# Substitutions in a minibinder against PqqD

The surface covered by this binder on PqqD, a pyrroloquinoline quinone biosynthesis protein from Pseudomonadota, ran from a group of strands and their connecting loops onto the neighboring helices. The strands offered a mix of arginines and hydrophobic side chains. The 87-residue minibinder set its first two helices against that region and stretched a long loop along a strand edge toward the target's helices, with its third helix alongside.

Target sequence: MIGPDARPMLAKGVRLREDRVRGGHNLLAPEHVLRVNASSAAILALCDGARGIDEIAEILASTYQGERERIAQDVRALLADLMARRLVET

Starting binder: SEKEDLLELLRELAEVYEDALSSMSEEDLEARLQLRRDYLRNARKIIAMIKGKSVSFPYIKYPFWRKKGMTEEEAAAAEAAEEAALQ

Predicted complex (target, then binder):
């Protein structure tokens, strides 16, 4: 479970890359190439080790419809999955 | 072009792989072999795409977030475009 004080960041060597031909984004790592949607890309663009989950959710709530708490739940769910894949660190 | 973009993706994947190897212990042979297998699998997929084969990478599903100010029609169109792009 990601703690309230965690400041997530992409793991070393992981790159988020826009796919201009197919659309969407590719998340590149040594072990994986994954397709991610626009919401996931927006979350990951804020994962630079400087922001906690609540701050990330507050920033995203300024752009997207939805309560900050529900956005935070979606953020935690994505990051938990990516941490299990070693693509995100805290 | 599409081919040029795929060649750049392949180049970036090679860079990520080489950087990861340089950071690994040379004594951890099992991890190094597994990384090589993963890299080759992904590189072969990109090469297949360059050759025109129908191949895709796995994707992570998340609920579609609607931007503020979108109408229902705009949101439906955006979601459909996103679904198509992730194929």
């Amino acid at each position: 479970m990601i703690g309230p004080d965690a400041r997530p960041m992409l793991a070393k060597g992981v790159r988020l890359r826009e796919d201009r031909v197919r659309g969407g984004h590719n998340l590149l790592a040594p072990e994986h190439v994954l397709r991610v949607n626009a919401s996931s890309a927006a979350i990951l663009a804020l994962c630079d080790g400087a922001r906690g989950i609540d701050e990330i959710a507050e920033i995203l709530a300024s752009t997207y419809q939805g309560e900050r708490e529900r956005i935070a739940q979606d953020v935690r769910a994505l990051l938990a999955d990516l941490m299990a894949r070693r693509l995100v660190e805290t | 072009s599409e081919k040029e973009d795929l060649l750049e993706l392949l180049r970036e994947l090679a860079e990520v792989y080489e950087d990861a190897l340089s950071s690994m212990s040379e004594e951890d042979l099992e991890a190094r072999l597994q990384l090589r297998r993963d890299y080759l699998r992904n590189a072969r997929k990109i090469i297949a795409m360059i050759k025109g084969k129908s191949v895709s990478f796995p994707y992570i599903k998340y609920p579609f977030w609607r931007k503020k100010g979108m109408t229902e029609e705009e949101a439906a169109a955006a979601e459909a475009a996103e679904e198509a792009a992730l194929q």

All structures and binding outcomes here were computed, not measured. Each trial modified the baseline, meaning the best design up to that point, and was compared with it.

## Trial 1: Tyr39Glu

Tyr39, in the binder's second helix, only grazed the target's Pro30. With glutamate there, the design ranked far worse. Glu39 found no stable partner on the target, and the contacts do not explain so large a drop. One possibility is that the tyrosine supported the binder's own fold.

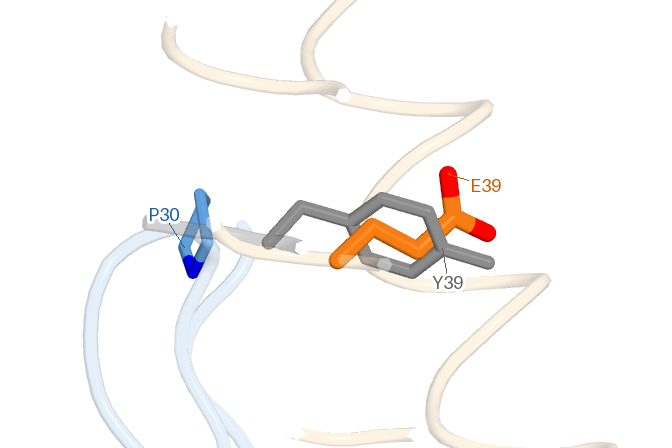
Tyr39Glu near target Pro30, with the old side chain in gray, the new one in orange and the target in blue. Only one of the repeated predictions is pictured each time, with dashes for its possible hydrogen bonds; the text follows the consensus of the predictions, so the two can differ.

## Trial 2: Leu9Met

Methionine replaced Leu9, which rested on the target's Leu28 from the first helix. Predicted binding was stronger, and this became the baseline. Met9 kept Leu28 and also reached target Arg17 and Asn26, suggesting that a longer, flexible side chain fitted across the strands better.

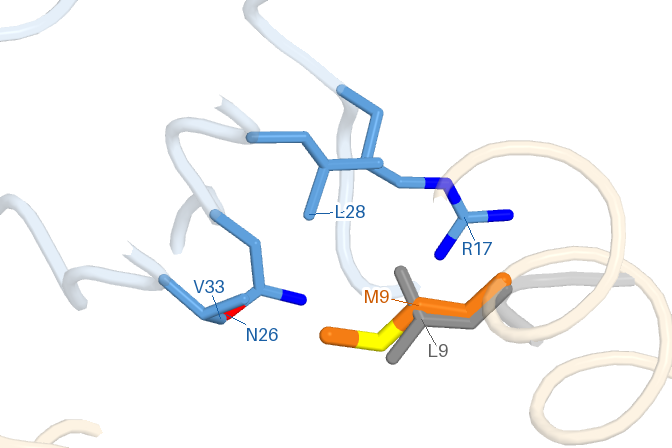
Leu9Met with target Arg17, Asn26, Leu28 and Val33.

## Trial 3: Tyr62Gln and Trp65Leu

Two loop aromatics changed together. Tyr62 had lain against target Ile43, Asp74 and Leu78, while Trp65 covered Ser39, Ile43, Leu60, Tyr64, Ile71 and Asp74. The pair ranked better and was carried forward.

Gln62 hydrogen-bonded to target Ser40 and the backbone of Arg35 and Asn37, while Leu65 retained much of the hydrophobic patch. An amide, which both donates and accepts hydrogen bonds, plausibly suited this polar spot, but neither substitution can be credited alone.

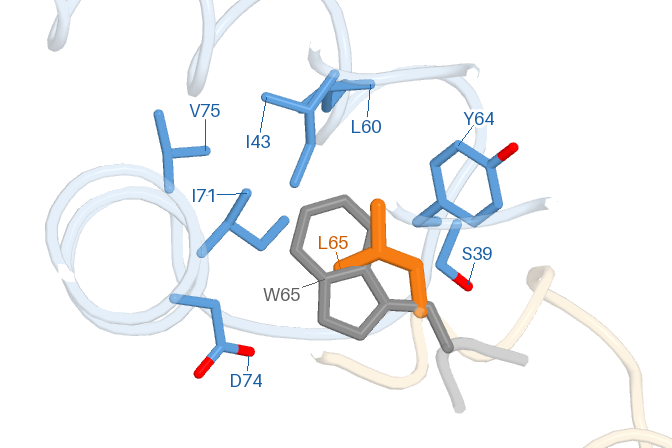
Trp65Leu among target residues including Ile43, Leu60, Tyr64 and Asp74.

## Trial 4: Asp38Glu and Arg66Asn

Binder Asp38 touched target Glu31, and Arg66 paired its backbone with that of target Gln65. Changing them to glutamate and asparagine left predicted binding about the same, so the baseline stayed. Both contacts survived, which makes sense at position 66, since a backbone hydrogen bond can tolerate many side chains.

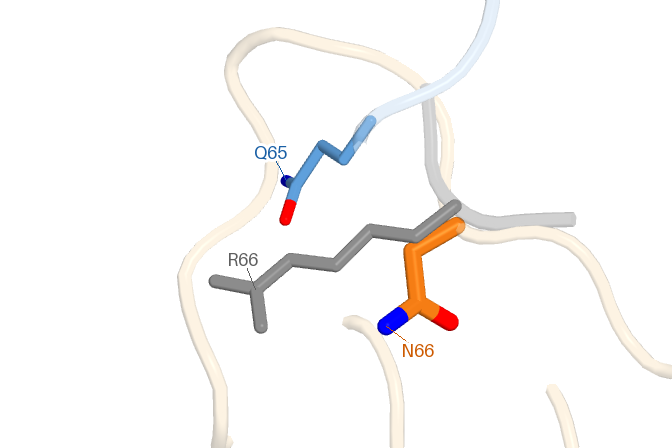
Arg66Asn beside target Gln65.

## Trial 5: Ile60Pro

Proline replaced the loop's Ile60, which had contacted target Leu34, Asp81, Leu82 and Arg85. The result was superior by the score and became the baseline. Pro60 kept only Leu34 and Arg85, so extra packing at this position was not the explanation. Its ring may have held the loop in a suitable shape.

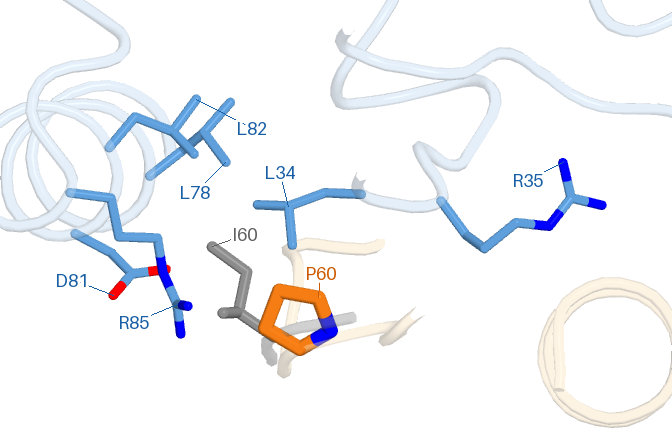
Ile60Pro with target residues including Leu34, Asp81, Leu82 and Arg85.

## Trial 6: Leu86Met

Near the end of the third helix, Leu86 touched target Asn37 and hydrogen-bonded through its backbone to Arg35. Methionine ranked about level and was not kept. It lay against both target residues, apparently an even exchange.

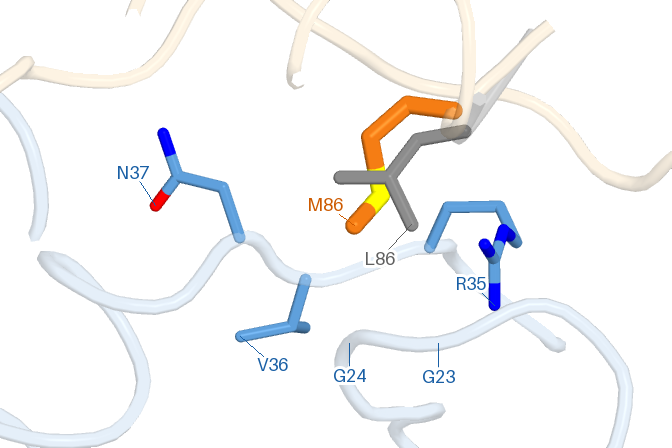
Leu86Met near target Arg35, Val36 and Asn37.

## Trial 7: Val16Glu and Pro60Gln

Val16, in the first helix, sat against target Arg15, Ala29 and Pro30, and Pro60 against Leu34 and Arg85. With glutamate and glutamine in their places, the design was far less likely to bind, by the model.

Glu16 formed a salt bridge with Arg15 but left Ala29 and Pro30. Gln60 had no lasting contact, and binder Pro58 lost its backbone hydrogen bond to target Arg35. The new charge pair probably could not repay these losses, though either substitution could have been responsible.

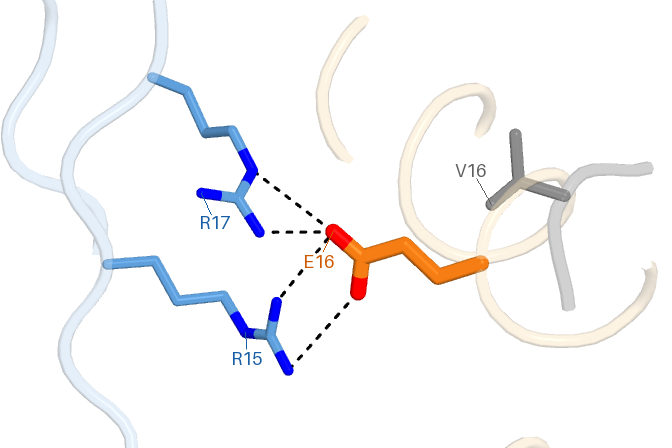
Val16Glu with target Arg15 and Arg17, the old binder overlaid on the new pose.

## Trial 8: Glu12Asp

Glu12, in the first helix, formed salt bridges with target Arg15 and Arg17. Shortening it to aspartate was expected neither to help nor to hurt, and the baseline kept glutamate. Asp12 preserved both bridges and touched target Leu28, so length seemed to matter little.

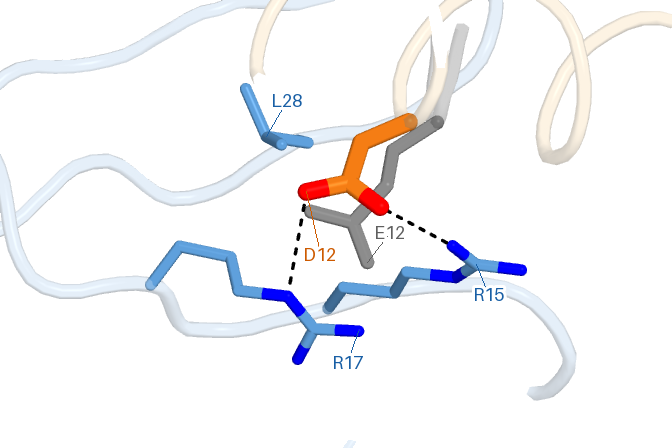
Glu12Asp with target Arg15, Arg17 and Leu28.

## Trial 9: Glu12Arg

The same glutamate, paired with those target arginines, was next changed to arginine. Predicted binding was far weaker. Both bridges disappeared, and Arg12 placed a positive charge close to target Arg17. Together with the aspartate result, this pointed to negative charge as the important property.

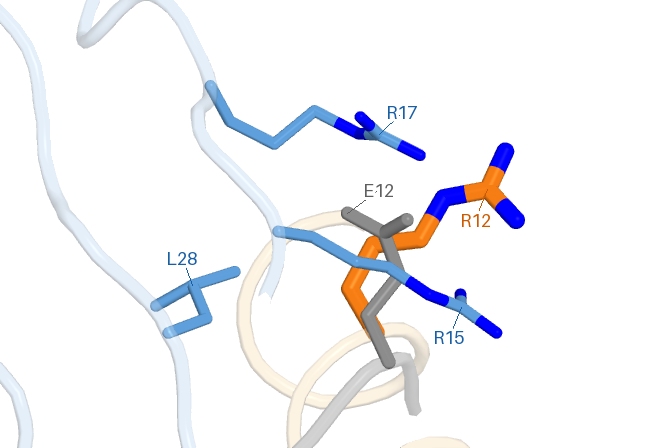
Glu12Arg with target Arg15, Arg17 and Leu28.

## Trial 10: Phe64Val

Valine replaced the loop's Phe64, which just brushed target Ser39. The ranking hardly moved, and the baseline stood. Val64 made only glancing contact with target Asn37 and Ser39, consistent with a side chain peripheral to the interface.

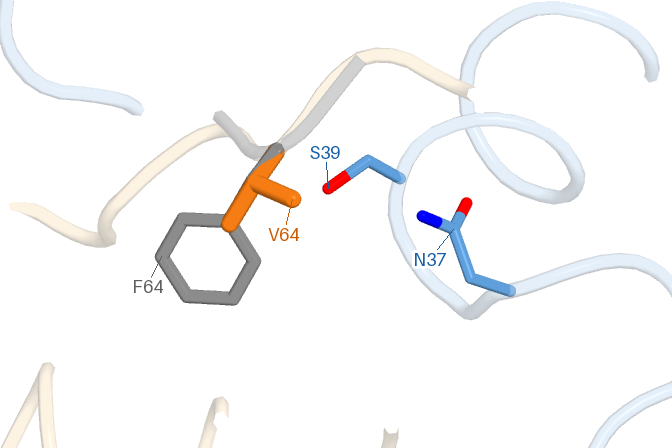
Phe64Val near target Asn37 and Ser39.

## Trial 11: Leu65Gly

Leu65 nestled against target Ser39, Ile43, Tyr64 and Asp74. Reducing it to glycine gave a design that was inferior by the score. The backbone hydrogen bond to Ser39 remained, but the packing was gone. The patch probably needed hydrophobic cover, and glycine may also have loosened the loop.

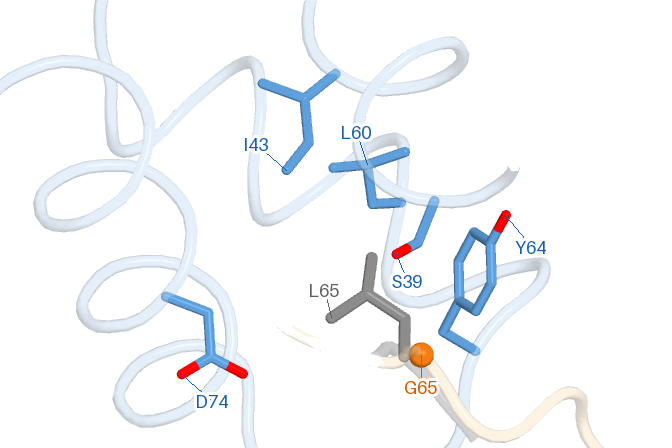
Leu65Gly with target Ser39, Ile43, Leu60, Tyr64 and Asp74.

## Trial 12: Phe57Gln

The ring of Phe57, in the loop, lay on target Val33 and Arg35. Glutamine there ranked far worse. It still touched Arg35 and gained hydrogen bonds to target Arg22 and Asn26, but gave up Val33. Such bonds compete with water and likely made a poor replacement for aromatic packing.

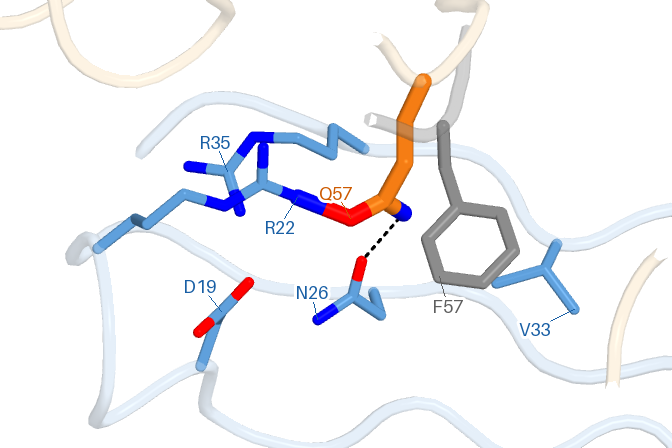
Phe57Gln with target Asp19, Arg22, Asn26, Val33 and Arg35.

## Trial 13: Asp5Tyr and Leu35Arg

Asp5, in the first helix, touched target Val21, while Leu35, in the second, met Pro30 and Glu31. Substituting tyrosine and arginine was expected to hurt. Yet Tyr5 spread over target Asp19, Arg20 and Val21 and hydrogen-bonded to the Glu18 backbone, and the binder's new Arg35 added a salt bridge to target Glu31. These local gains do not explain the result, and the two effects could not be separated.

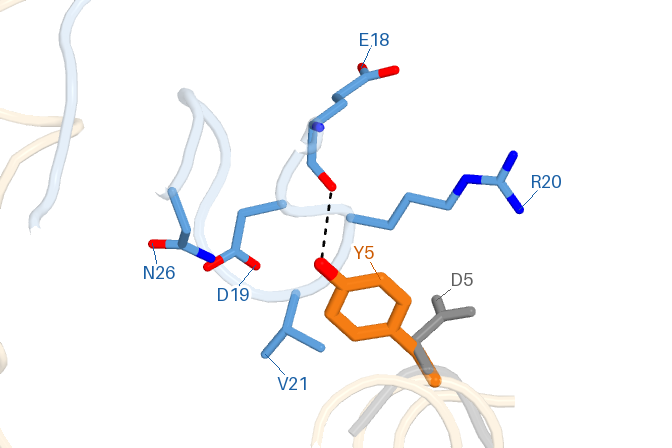
Asp5Tyr with target Glu18, Asp19, Arg20, Val21 and Asn26.

## Trial 14: Glu82Phe and Leu86Ile

In the third helix, Glu82 and Leu86 both touched target Asn37, and they made hydrogen bonds to Ala38 and Arg35, respectively. With phenylalanine and isoleucine, predicted binding was weaker. Phe82 stayed on Asn37 without the bond to the Ala38 backbone, and Ile86 merely skimmed Arg35. Either loss could have contributed.

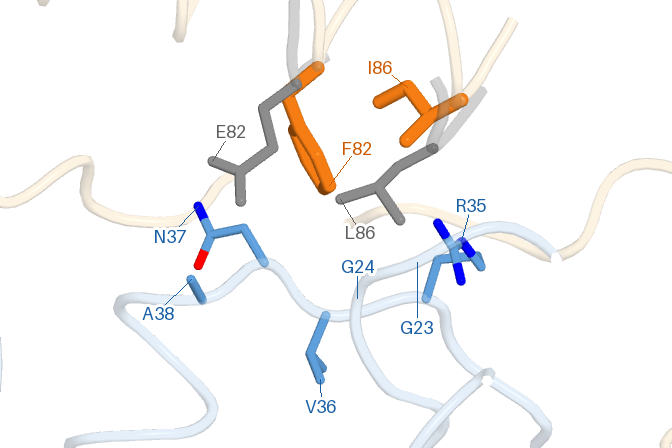
Glu82Phe and Leu86Ile near target Arg35, Val36, Asn37 and Ala38.

## Trial 15: Ala20Leu

Ala20, which met target Pro30 from the first helix, was enlarged to leucine. The design was about as likely to bind, by the model, and was not adopted. Leu20 kept Pro30 and reached target Lys12, so there seemed to be room for bulk but little reward for it.

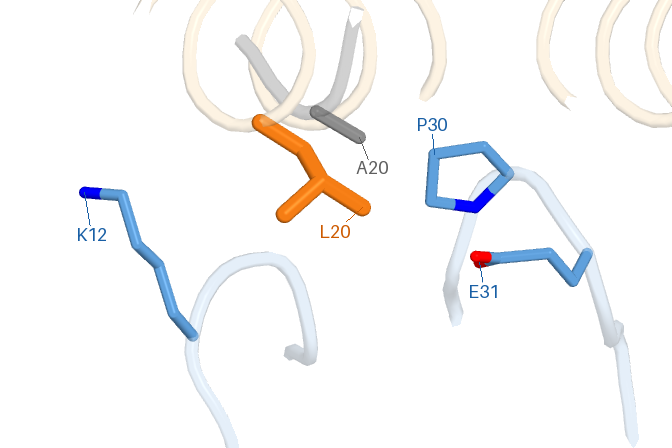
Ala20Leu with target Lys12, Pro30 and Glu31.

## Trial 16: Phe57Val and Gln62Glu

Valine replaced Phe57, which lay on target Val33 and Arg35, and glutamate replaced Gln62, which hydrogen-bonded to Arg35, Asn37 and Ser40. The pair was far inferior by the score.

Val57 still touched Val33 and Arg35 and added target Leu34. Glu62 kept the bonds to Asn37 and Ser40 but lost the one to the Arg35 backbone, plausibly because a carboxylate cannot donate a hydrogen bond. The missing donor, the missing ring or both may have caused the drop.

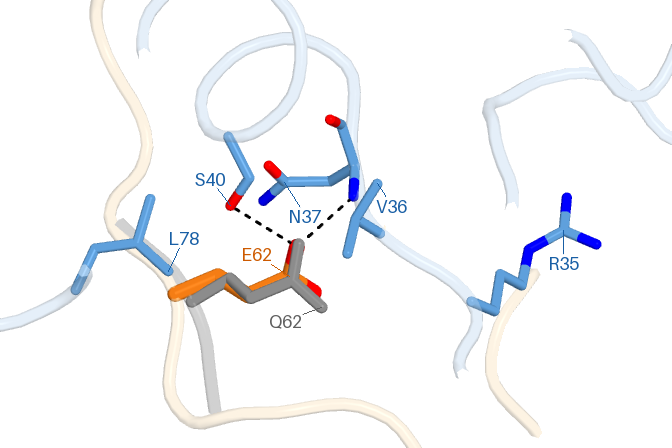
Gln62Glu with target Arg35, Val36, Asn37, Ser40 and Leu78.

## The final design: Leu9Met, Ile60Pro, Tyr62Gln and Trp65Leu

The best design overall was the baseline established in trial 5. It carried these four substitutions and ranked far better than the starting binder, with a confidently predicted interface.

Final binder: SEKEDLLEMLRELAEVYEDALSSMSEEDLEARLQLRRDYLRNARKIIAMIKGKSVSFPYPKQPFLRKKGMTEEEAAAAEAAEEAALQ

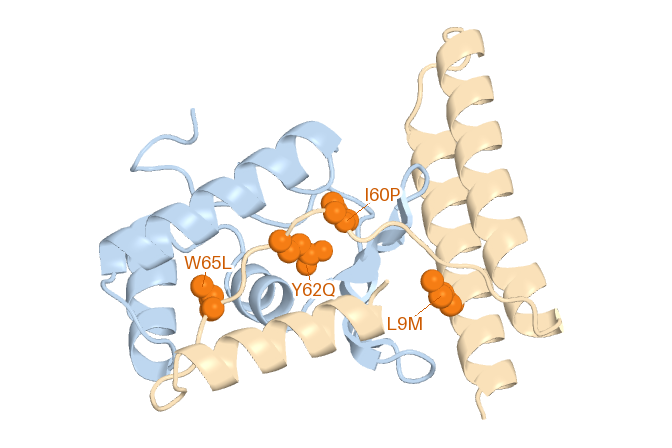
The whole final complex, with the target in pale blue, the binder in pale orange and side chains that differ from the start as orange spheres.

## What PqqD wants from a binder

On the target's strands, the predictions favored an acidic residue at binder position 12, facing Arg15 and Arg17, and methionine over leucine at position 9, near Asn26 and Leu28. They also favored keeping phenylalanine at 57 against target Val33 and Arg35. Nonpolar residues at binder positions 16, 20 and 35 surrounded target Pro30 in the best design.

Along the binder's loop, the predictions favored proline at 60, close to the backbone pairing between binder Pro58 and target Arg35. Glutamine at 62 and leucine at 65 were favored as a pair, the first supplying hydrogen bonds around target Asn37 and the second covering Ile43 and Tyr64.

The clearest things to avoid, by the model, were positive charge at 12, glutamine at 57, glycine at 65 and glutamate in place of Tyr39, even though that tyrosine hardly met the target. The substitutions tried at 20, 38, 64 and 66 were tolerated without gain. New salt bridges or hydrogen bonds appeared in several designs that ranked worse, so the predictions gave no support to pursuing them at the expense of packing at positions 16 and 57.